Student: The target is the archaeal UPF0201 protein Mpt1_c12220: MVSVQITCPVYPSEDPEKVKDAILNIFPGASLETDDRWIRGEADTDKFYKLIRKQKILDSTRSMMFKGARGGRITLHLNKQVAVVGKISFTEPRTILGTITVTIECDDPEVLIDSIAPRTVDGEEV

The starting binder is a nanobody: DVQLVESGGGLVQPGGSLRLSCAASESGSFKLMAAWYRQGPGEQRELVAVIRVADTTKYADSVKGRFTISRDNAKNMVYLLMSNLRPEDTAVYYCNRLRRDPWGQGTQVTVSS

Structure prediction before any mutation:
């Protein structure tokens, strides 16, 4: 079973619709609700999967997914500003404007990580 | 533990074809990933083919263009269609999700004139 949850704070200096659009650039099928100072919803990994290949960041994505894995949960933090332009950049969990936090729950994180972000040799997936 | 049962192996002449099948005991076993490995005498298991999310596939250089991995998630099955077989393809073939226990018994493929 694989479940993808999105959470992202919206600060007073930010436009909630612009933050929502940034999330949808990475997770276009996401079912998002805006609540006061937060955006929350469910998503899939379809576009995320394609973007990490287009950007050639499989190795760093793999590393961040393993780093964020605890039990049956993988937590990733994406840069909000970079997402505005439709790109993925991983960031620290504590930033001034918060992050797009992606929580993936699955039965076997090692299998999921290898499927989404497989190891590479000379820049090629193996 | 998931039980894996390979089948479809046999003796075939060079240039021949075989279709291997693998059944997993638990539903959804191959949804995220499935792979075929093979092991010749005195060798370690080597990756032959893998199918991942979005039906993305990769093949060992030695089999590229000759072998095709596929799966049927509704039947919880993974397949390996082997064409233009060569003597060096002789091995016991195993399915798995990753290179880890448990393994099935495998299915012997022997290519000999």

Tutor: Every structure and effect on binding here is a computed prediction, not a laboratory measurement.

Student: Binder T56 hydrogen-bonds to target Y49, and binder K58 touches target E125. Is T56I/K58N expected to increase affinity?

Tutor: Yes, an increase is expected, and this becomes the working design. I56 rests against target R53, N58 still touches E125, and binder V53 gains target I116. Added nonpolar packing may help, though neither replacement is tested alone.

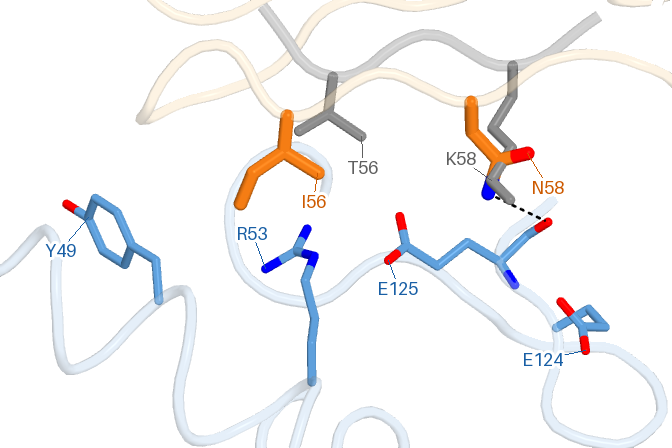
T56I/K58N near target Y49, R53 and E125, with old side chains gray, new ones orange and target residues blue. These views use one predicted model apiece and draw its polar contacts as dashes; some don't hold up in repeat predictions, and the text doesn't count them.

Student: Tell me what I56H, replacing the isoleucine against target R53, does to affinity.

Tutor: It lowers predicted affinity, so I56 stays. H56 lies against target Y49 instead, and binder N58 loses target E125. A polar ring may fit here less well than a branched hydrocarbon.

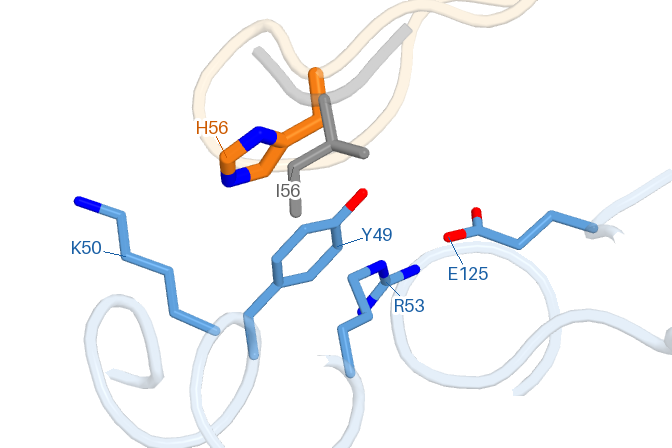
I56H near target Y49 and R53.

Student: Binder L98 touches target E110, V111 and D114, while binder R100 forms salt bridges with target D108 and E110. How does L98Y/R100V compare with the working design?

Tutor: It is predicted to fall far short, with no reliable placement on the target. Added bulk and lost charge pairing could both contribute.

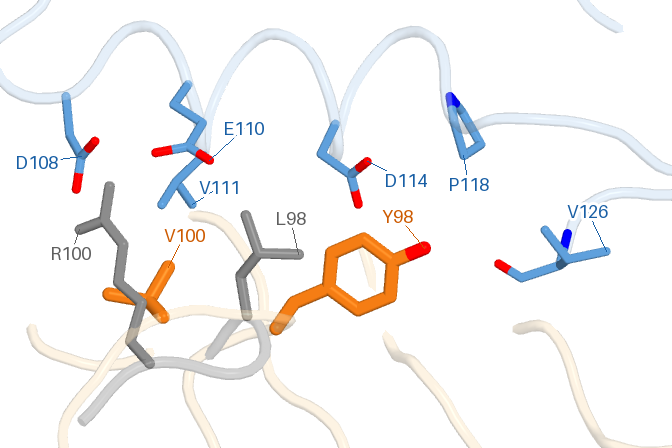
L98Y/R100V laid onto the earlier pose, near target D108, E110 and D114.

Student: Binder R52 pairs with target E125 and hydrogen-bonds to the target backbone at D114 and V126; binder I56 touches target R53. Is R52T/I56Q worse at binding?

Tutor: Yes, far worse in the prediction, and its position is uncertain. Threonine probably lacks the reach and charge for arginine's contacts, although I56Q may also cost something.

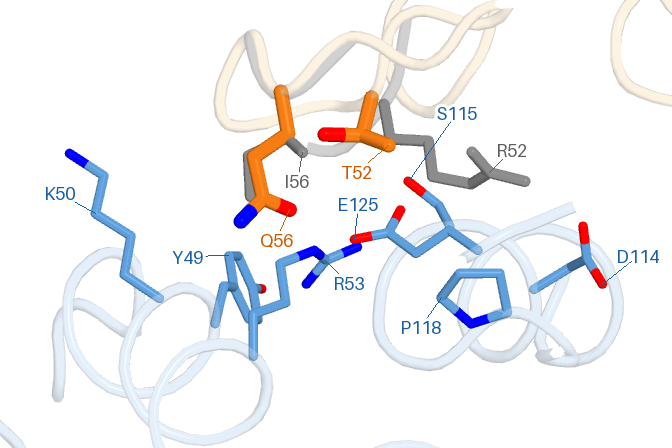
R52T/I56Q laid onto the earlier pose, near target R53, D114 and E125.

Student: Binder R52 and N58 both contact target E125. True or false: R52Q/N58K would favor binding.

Tutor: False; it is predicted to strongly disfavor binding, and no dependable complex emerges. The starting design accommodates K58, so losing R52 is the likelier cause.

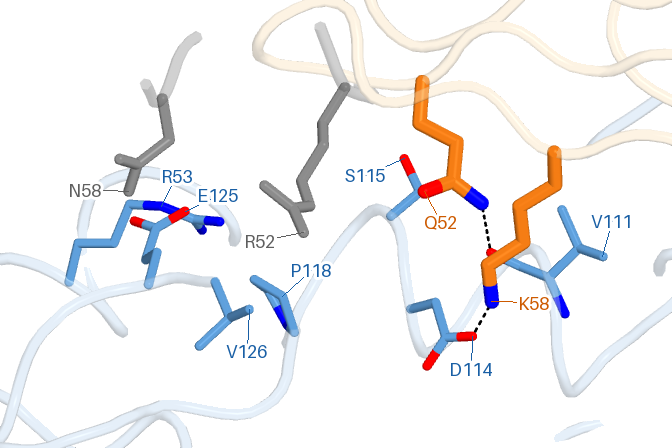
R52Q/N58K near target D114, E125 and V126.

Student: Is I56W/N58G, changing the residues against target R53 and E125, expected to increase affinity?

Tutor: No; a decrease is expected. W56 meets target Y49 and K50, while G58 makes no lasting contact. The ring's new packing may not repay the contacts given up.

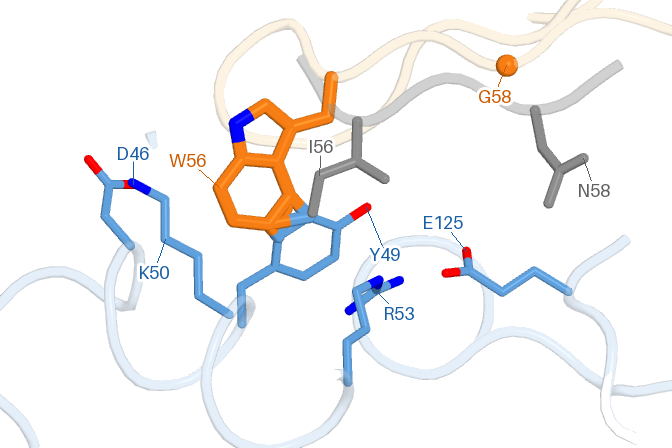
I56W/N58G near target Y49, K50, R53 and E125.

Student: Binder T57 has no stable target contact, and binder L98 touches target E110, V111 and D114. What does T57I/L98S do to affinity?

Tutor: It raises predicted affinity, and both replacements carry forward. S98 hydrogen-bonds to D114, suggesting that a small hydroxyl suits this acidic spot. I57 has no regular partner either, but could act indirectly.

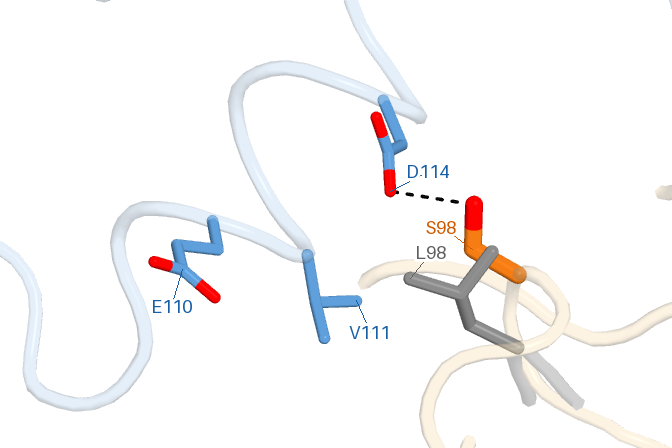
L98S near target E110, V111 and D114.

Student: Binder A54 grazes target D46 and Y49, and binder S98 bonds to target D114. How does A54G/S98V compare with the working design?

Tutor: Its predicted affinity falls far short. V98 touches target V111 but loses the hydrogen bond, which may explain the drop. G54 grazes the same residues and might loosen its loop.

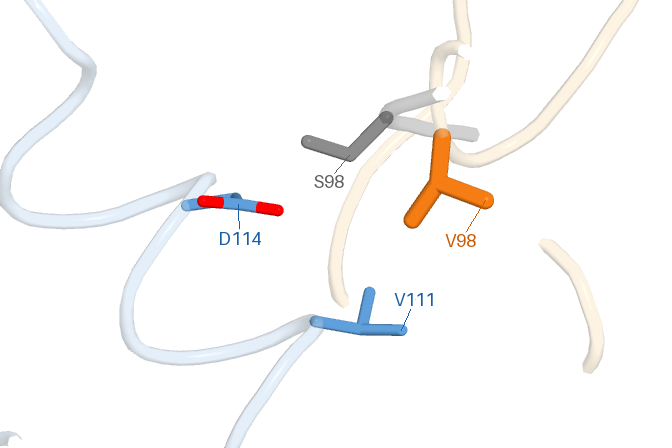
S98V near target V111 and D114.

Student: Binder R52 contacts target D114, S115, P118 and E125, while binder R99 has no persistent partner. Is R52K/R99D worse at binding?

Tutor: Yes, it is predicted to be worse. K52 keeps the E125 salt bridge and bonds to target Y49, but loses the other three contacts. Charge alone may be insufficient, and D99, though making no steady contact, adds acid against an acidic target surface.

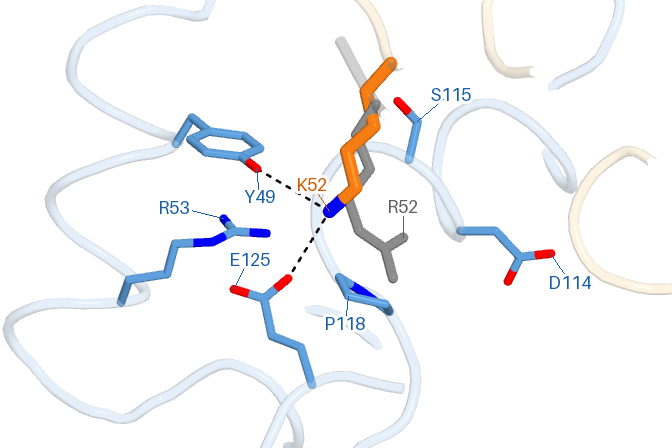
R52K near target Y49, D114 and E125.

Student: Binder M33 lies against target D114 and S115. True or false: M33R would favor binding.

Tutor: True, as predicted, and it joins the working design. R33 keeps that packing, hydrogen-bonds to the D114 backbone and forms a salt bridge with target E125. Binder framework residue Y37 also gains target V126. Arginine probably preserves methionine's long reach while adding a complementary charge.

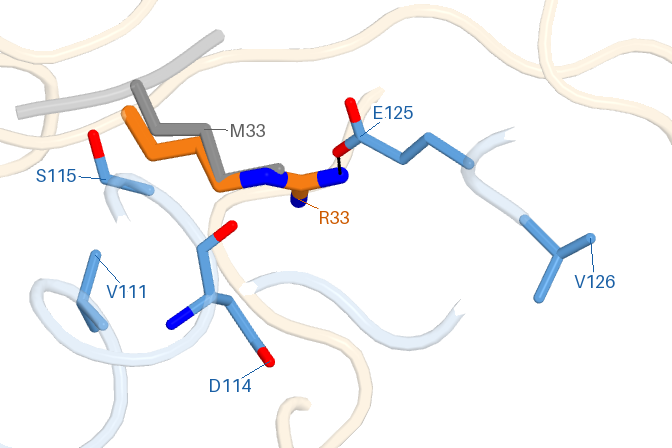
M33R near target D114, S115 and E125.

Student: Binder R97 pairs with target D108 and touches target V111. Binder R99 now touches target V126 and bonds through its backbone to target D114, close to target R119. Is R97H/R99S expected to increase affinity?

Tutor: Yes, an increase is expected, making this the working design. H97 keeps V111 without the salt bridge, while S99 keeps the backbone bond and adds another to D114. That bond and less repulsion from R119 may outweigh the loss.

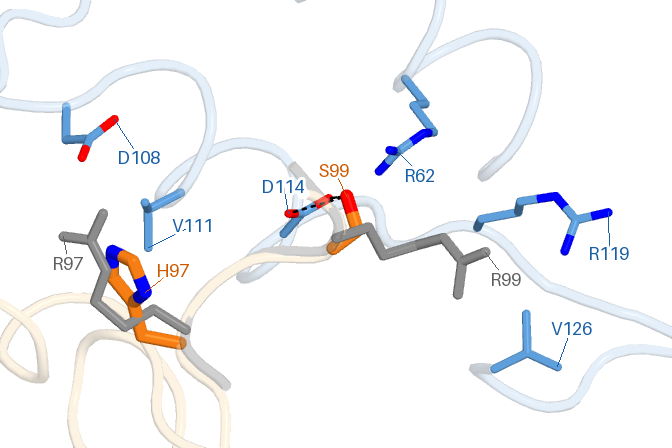
R97H/R99S near target D108, V111, D114 and R119.

Student: Binder L32 touches target D108, V111 and L112, and binder V53 also touches L112. Both bond through their backbones to target S115. Is L32V/V53T worse at binding?

Tutor: Yes, it is predicted to be far worse, with no trustworthy arrangement. Shortening one side chain and making the other polar may undermine the packing around L112.

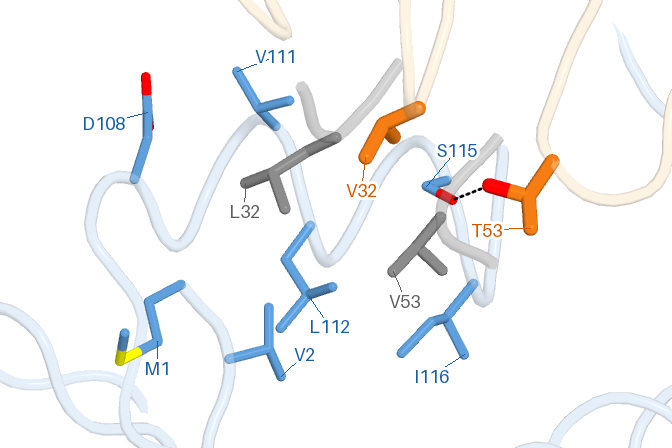
L32V/V53T near target V111, L112 and S115.

Student: Binder R52 now bonds to target Y49, E125 and the S115 backbone; binder S99 bonds to target D114. True or false: R52K/S99N would favor binding.

Tutor: False; a large loss is predicted. K52 retains Y49 and E125 but loses the S115 backbone bond, while N99 trades D114 for packing against target V126. The missing hydrogen bonds are plausible causes.

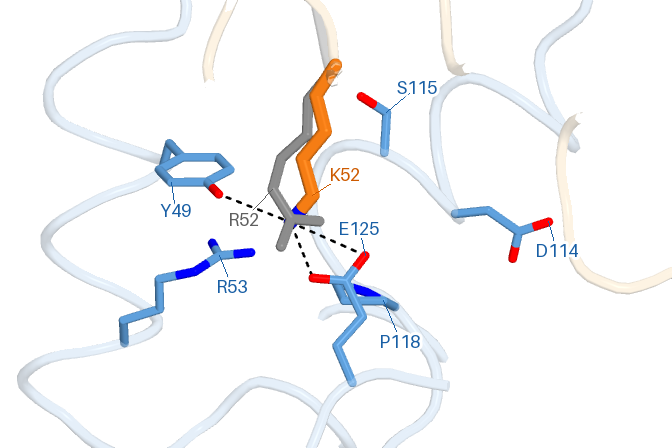
R52K near target Y49, S115 and E125.

Student: Binder R52 pairs with target E125, and binder V53 touches target L112. Is R52Y/V53S expected to increase affinity?

Tutor: No; a large decrease is expected, and the mutant cannot be placed reliably. It probably sacrifices both a salt bridge and nonpolar packing.

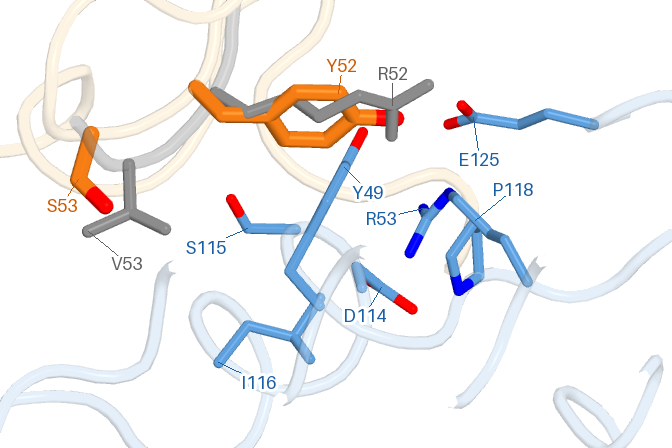
R52Y/V53S laid onto the earlier pose, near target Y49, S115 and E125.

Student: Binder R33 and R52 both form salt bridges with target E125. Tell me what R33H/R52H does to affinity.

Tutor: It sharply lowers predicted affinity. Both histidines touch target S115, and H52 hydrogen-bonds to target Y49 and E125, but neither salt bridge survives. Histidine is probably too short and too rarely charged.

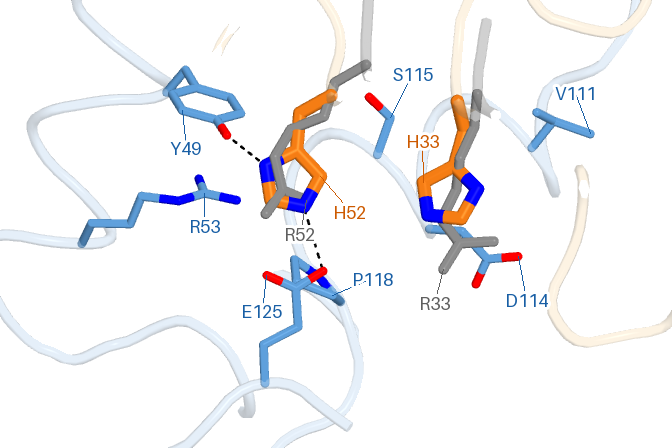
R33H/R52H near target Y49, S115 and E125.

Student: With binder R33 paired to target E125 and binder V53 against target L112, how does R33M/V53I compare with the working design?

Tutor: It falls far short in predicted affinity, although I53 adds target V2, Y49 and I116. M33 gives up the salt bridge, reversing an earlier gain, which probably explains part of the drop. The effect of V53I alone is unknown.

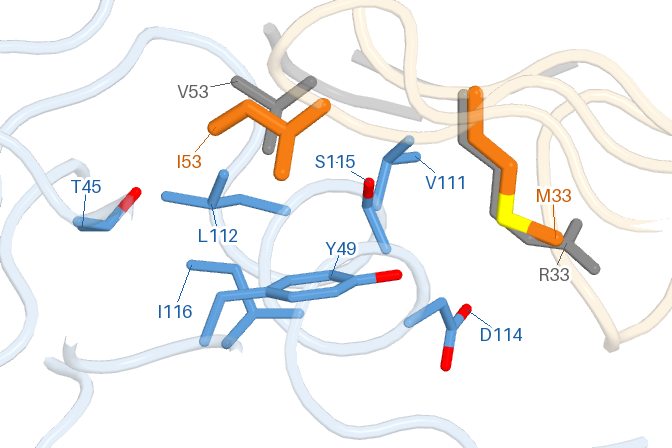
R33M/V53I near target Y49, L112, D114 and I116.

Student: Binder R33 and R52 touch target S115 as well as E125. Is R33T/R52F worse at binding?

Tutor: Yes, far worse by prediction, leaving no credible bound structure. Neither new residue is charged, so E125 presumably loses both salt bridges.

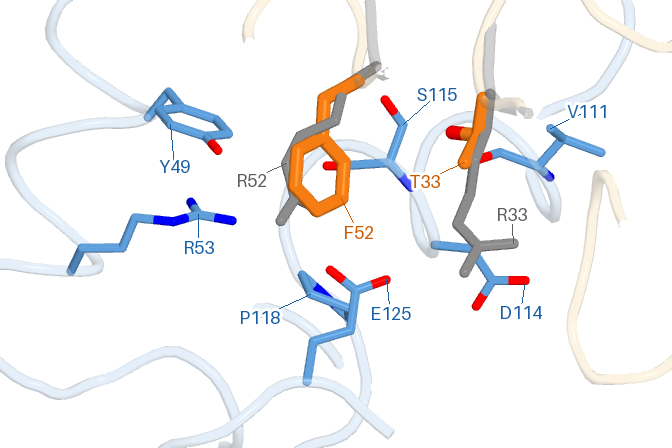
R33T/R52F laid onto the earlier pose, near target S115 and E125.

Student: Binder L32 nestles against target V111 and L112, with its backbone bonded to target S115. True or false: L32P would favor binding.

Tutor: False; it is expected to strongly disfavor binding, and the contacts are unresolved. Proline lacks leucine's reach and a backbone NH, so packing, hydrogen bonding and loop shape could all suffer.

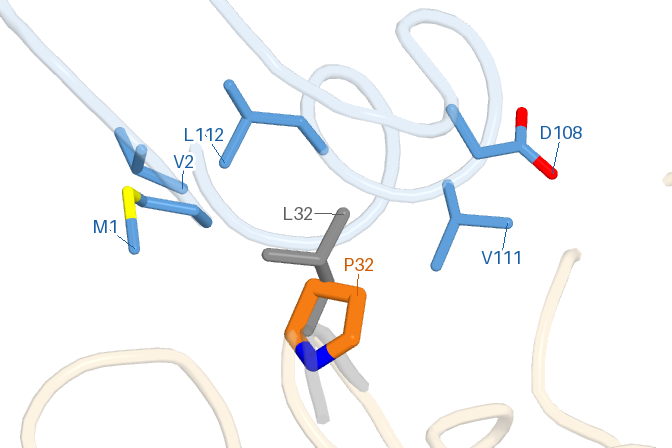
L32P near target D108, V111 and L112.

Student: Binder L32 touches target V111 and L112, and binder R33 pairs with target E125. Is L32I/R33S expected to increase affinity?

Tutor: No; a large decrease is expected, with no clear binding position. Serine removes the charge, and isoleucine's different branching may fit poorly.

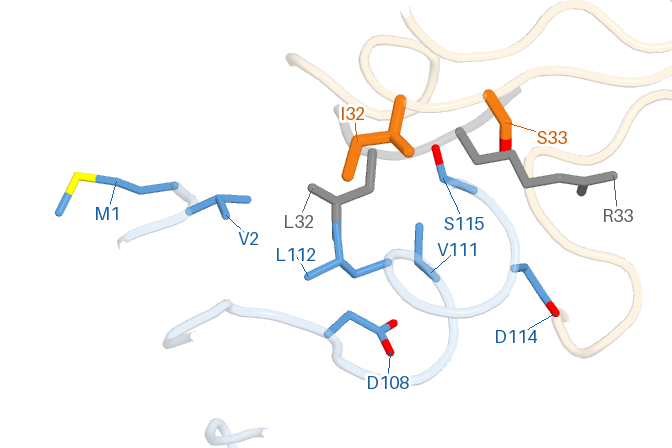
L32I/R33S near target V111, L112, D114 and S115.

Student: Which design comes out best overall?

Tutor: The one carrying M33R/T56I/T57I/K58N/R97H/L98S/R99S, which has a confidently modelled interface and is predicted to bind far better than the start: DVQLVESGGGLVQPGGSLRLSCAASESGSFKLRAAWYRQGPGEQRELVAVIRVADIINYADSVKGRFTISRDNAKNMVYLLMSNLRPEDTAVYYCNHSSRDPWGQGTQVTVSS

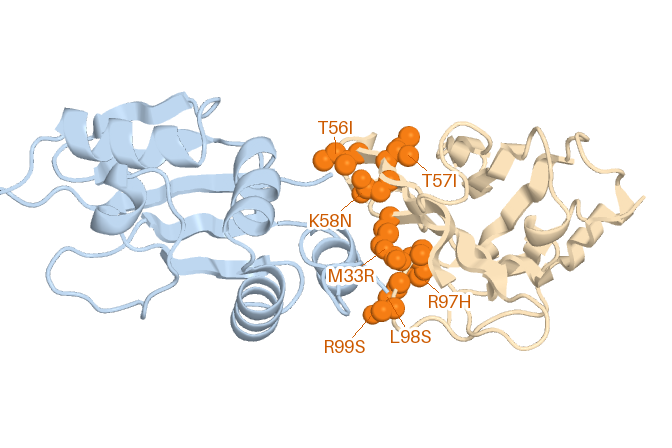
The final complex, with the target pale blue, the binder pale orange and side chains that differ from the start as orange spheres.

Student: What does this target want from a binder?

Tutor: The predictions favor arginines at binder positions 33 and 52, lying against target S115 and pairing with target E125. They favor leucine at 32 and valine at 53, covering the target helix around L112 while their backbones bond to S115. Serines at binder 98 and 99 supply hydrogen bonds to target D114, binder R100 pairs with target E110, and isoleucine suits binder 56 beside target Y49.

They disfavor proline at 32 and histidine at 56. Paired replacements, where blame is less certain, also argue against removing either key arginine, even for lysine at 52, making 53 polar, or enlarging the serines. Positive charge appears useful where it reaches a target acid, rather than everywhere on the binder.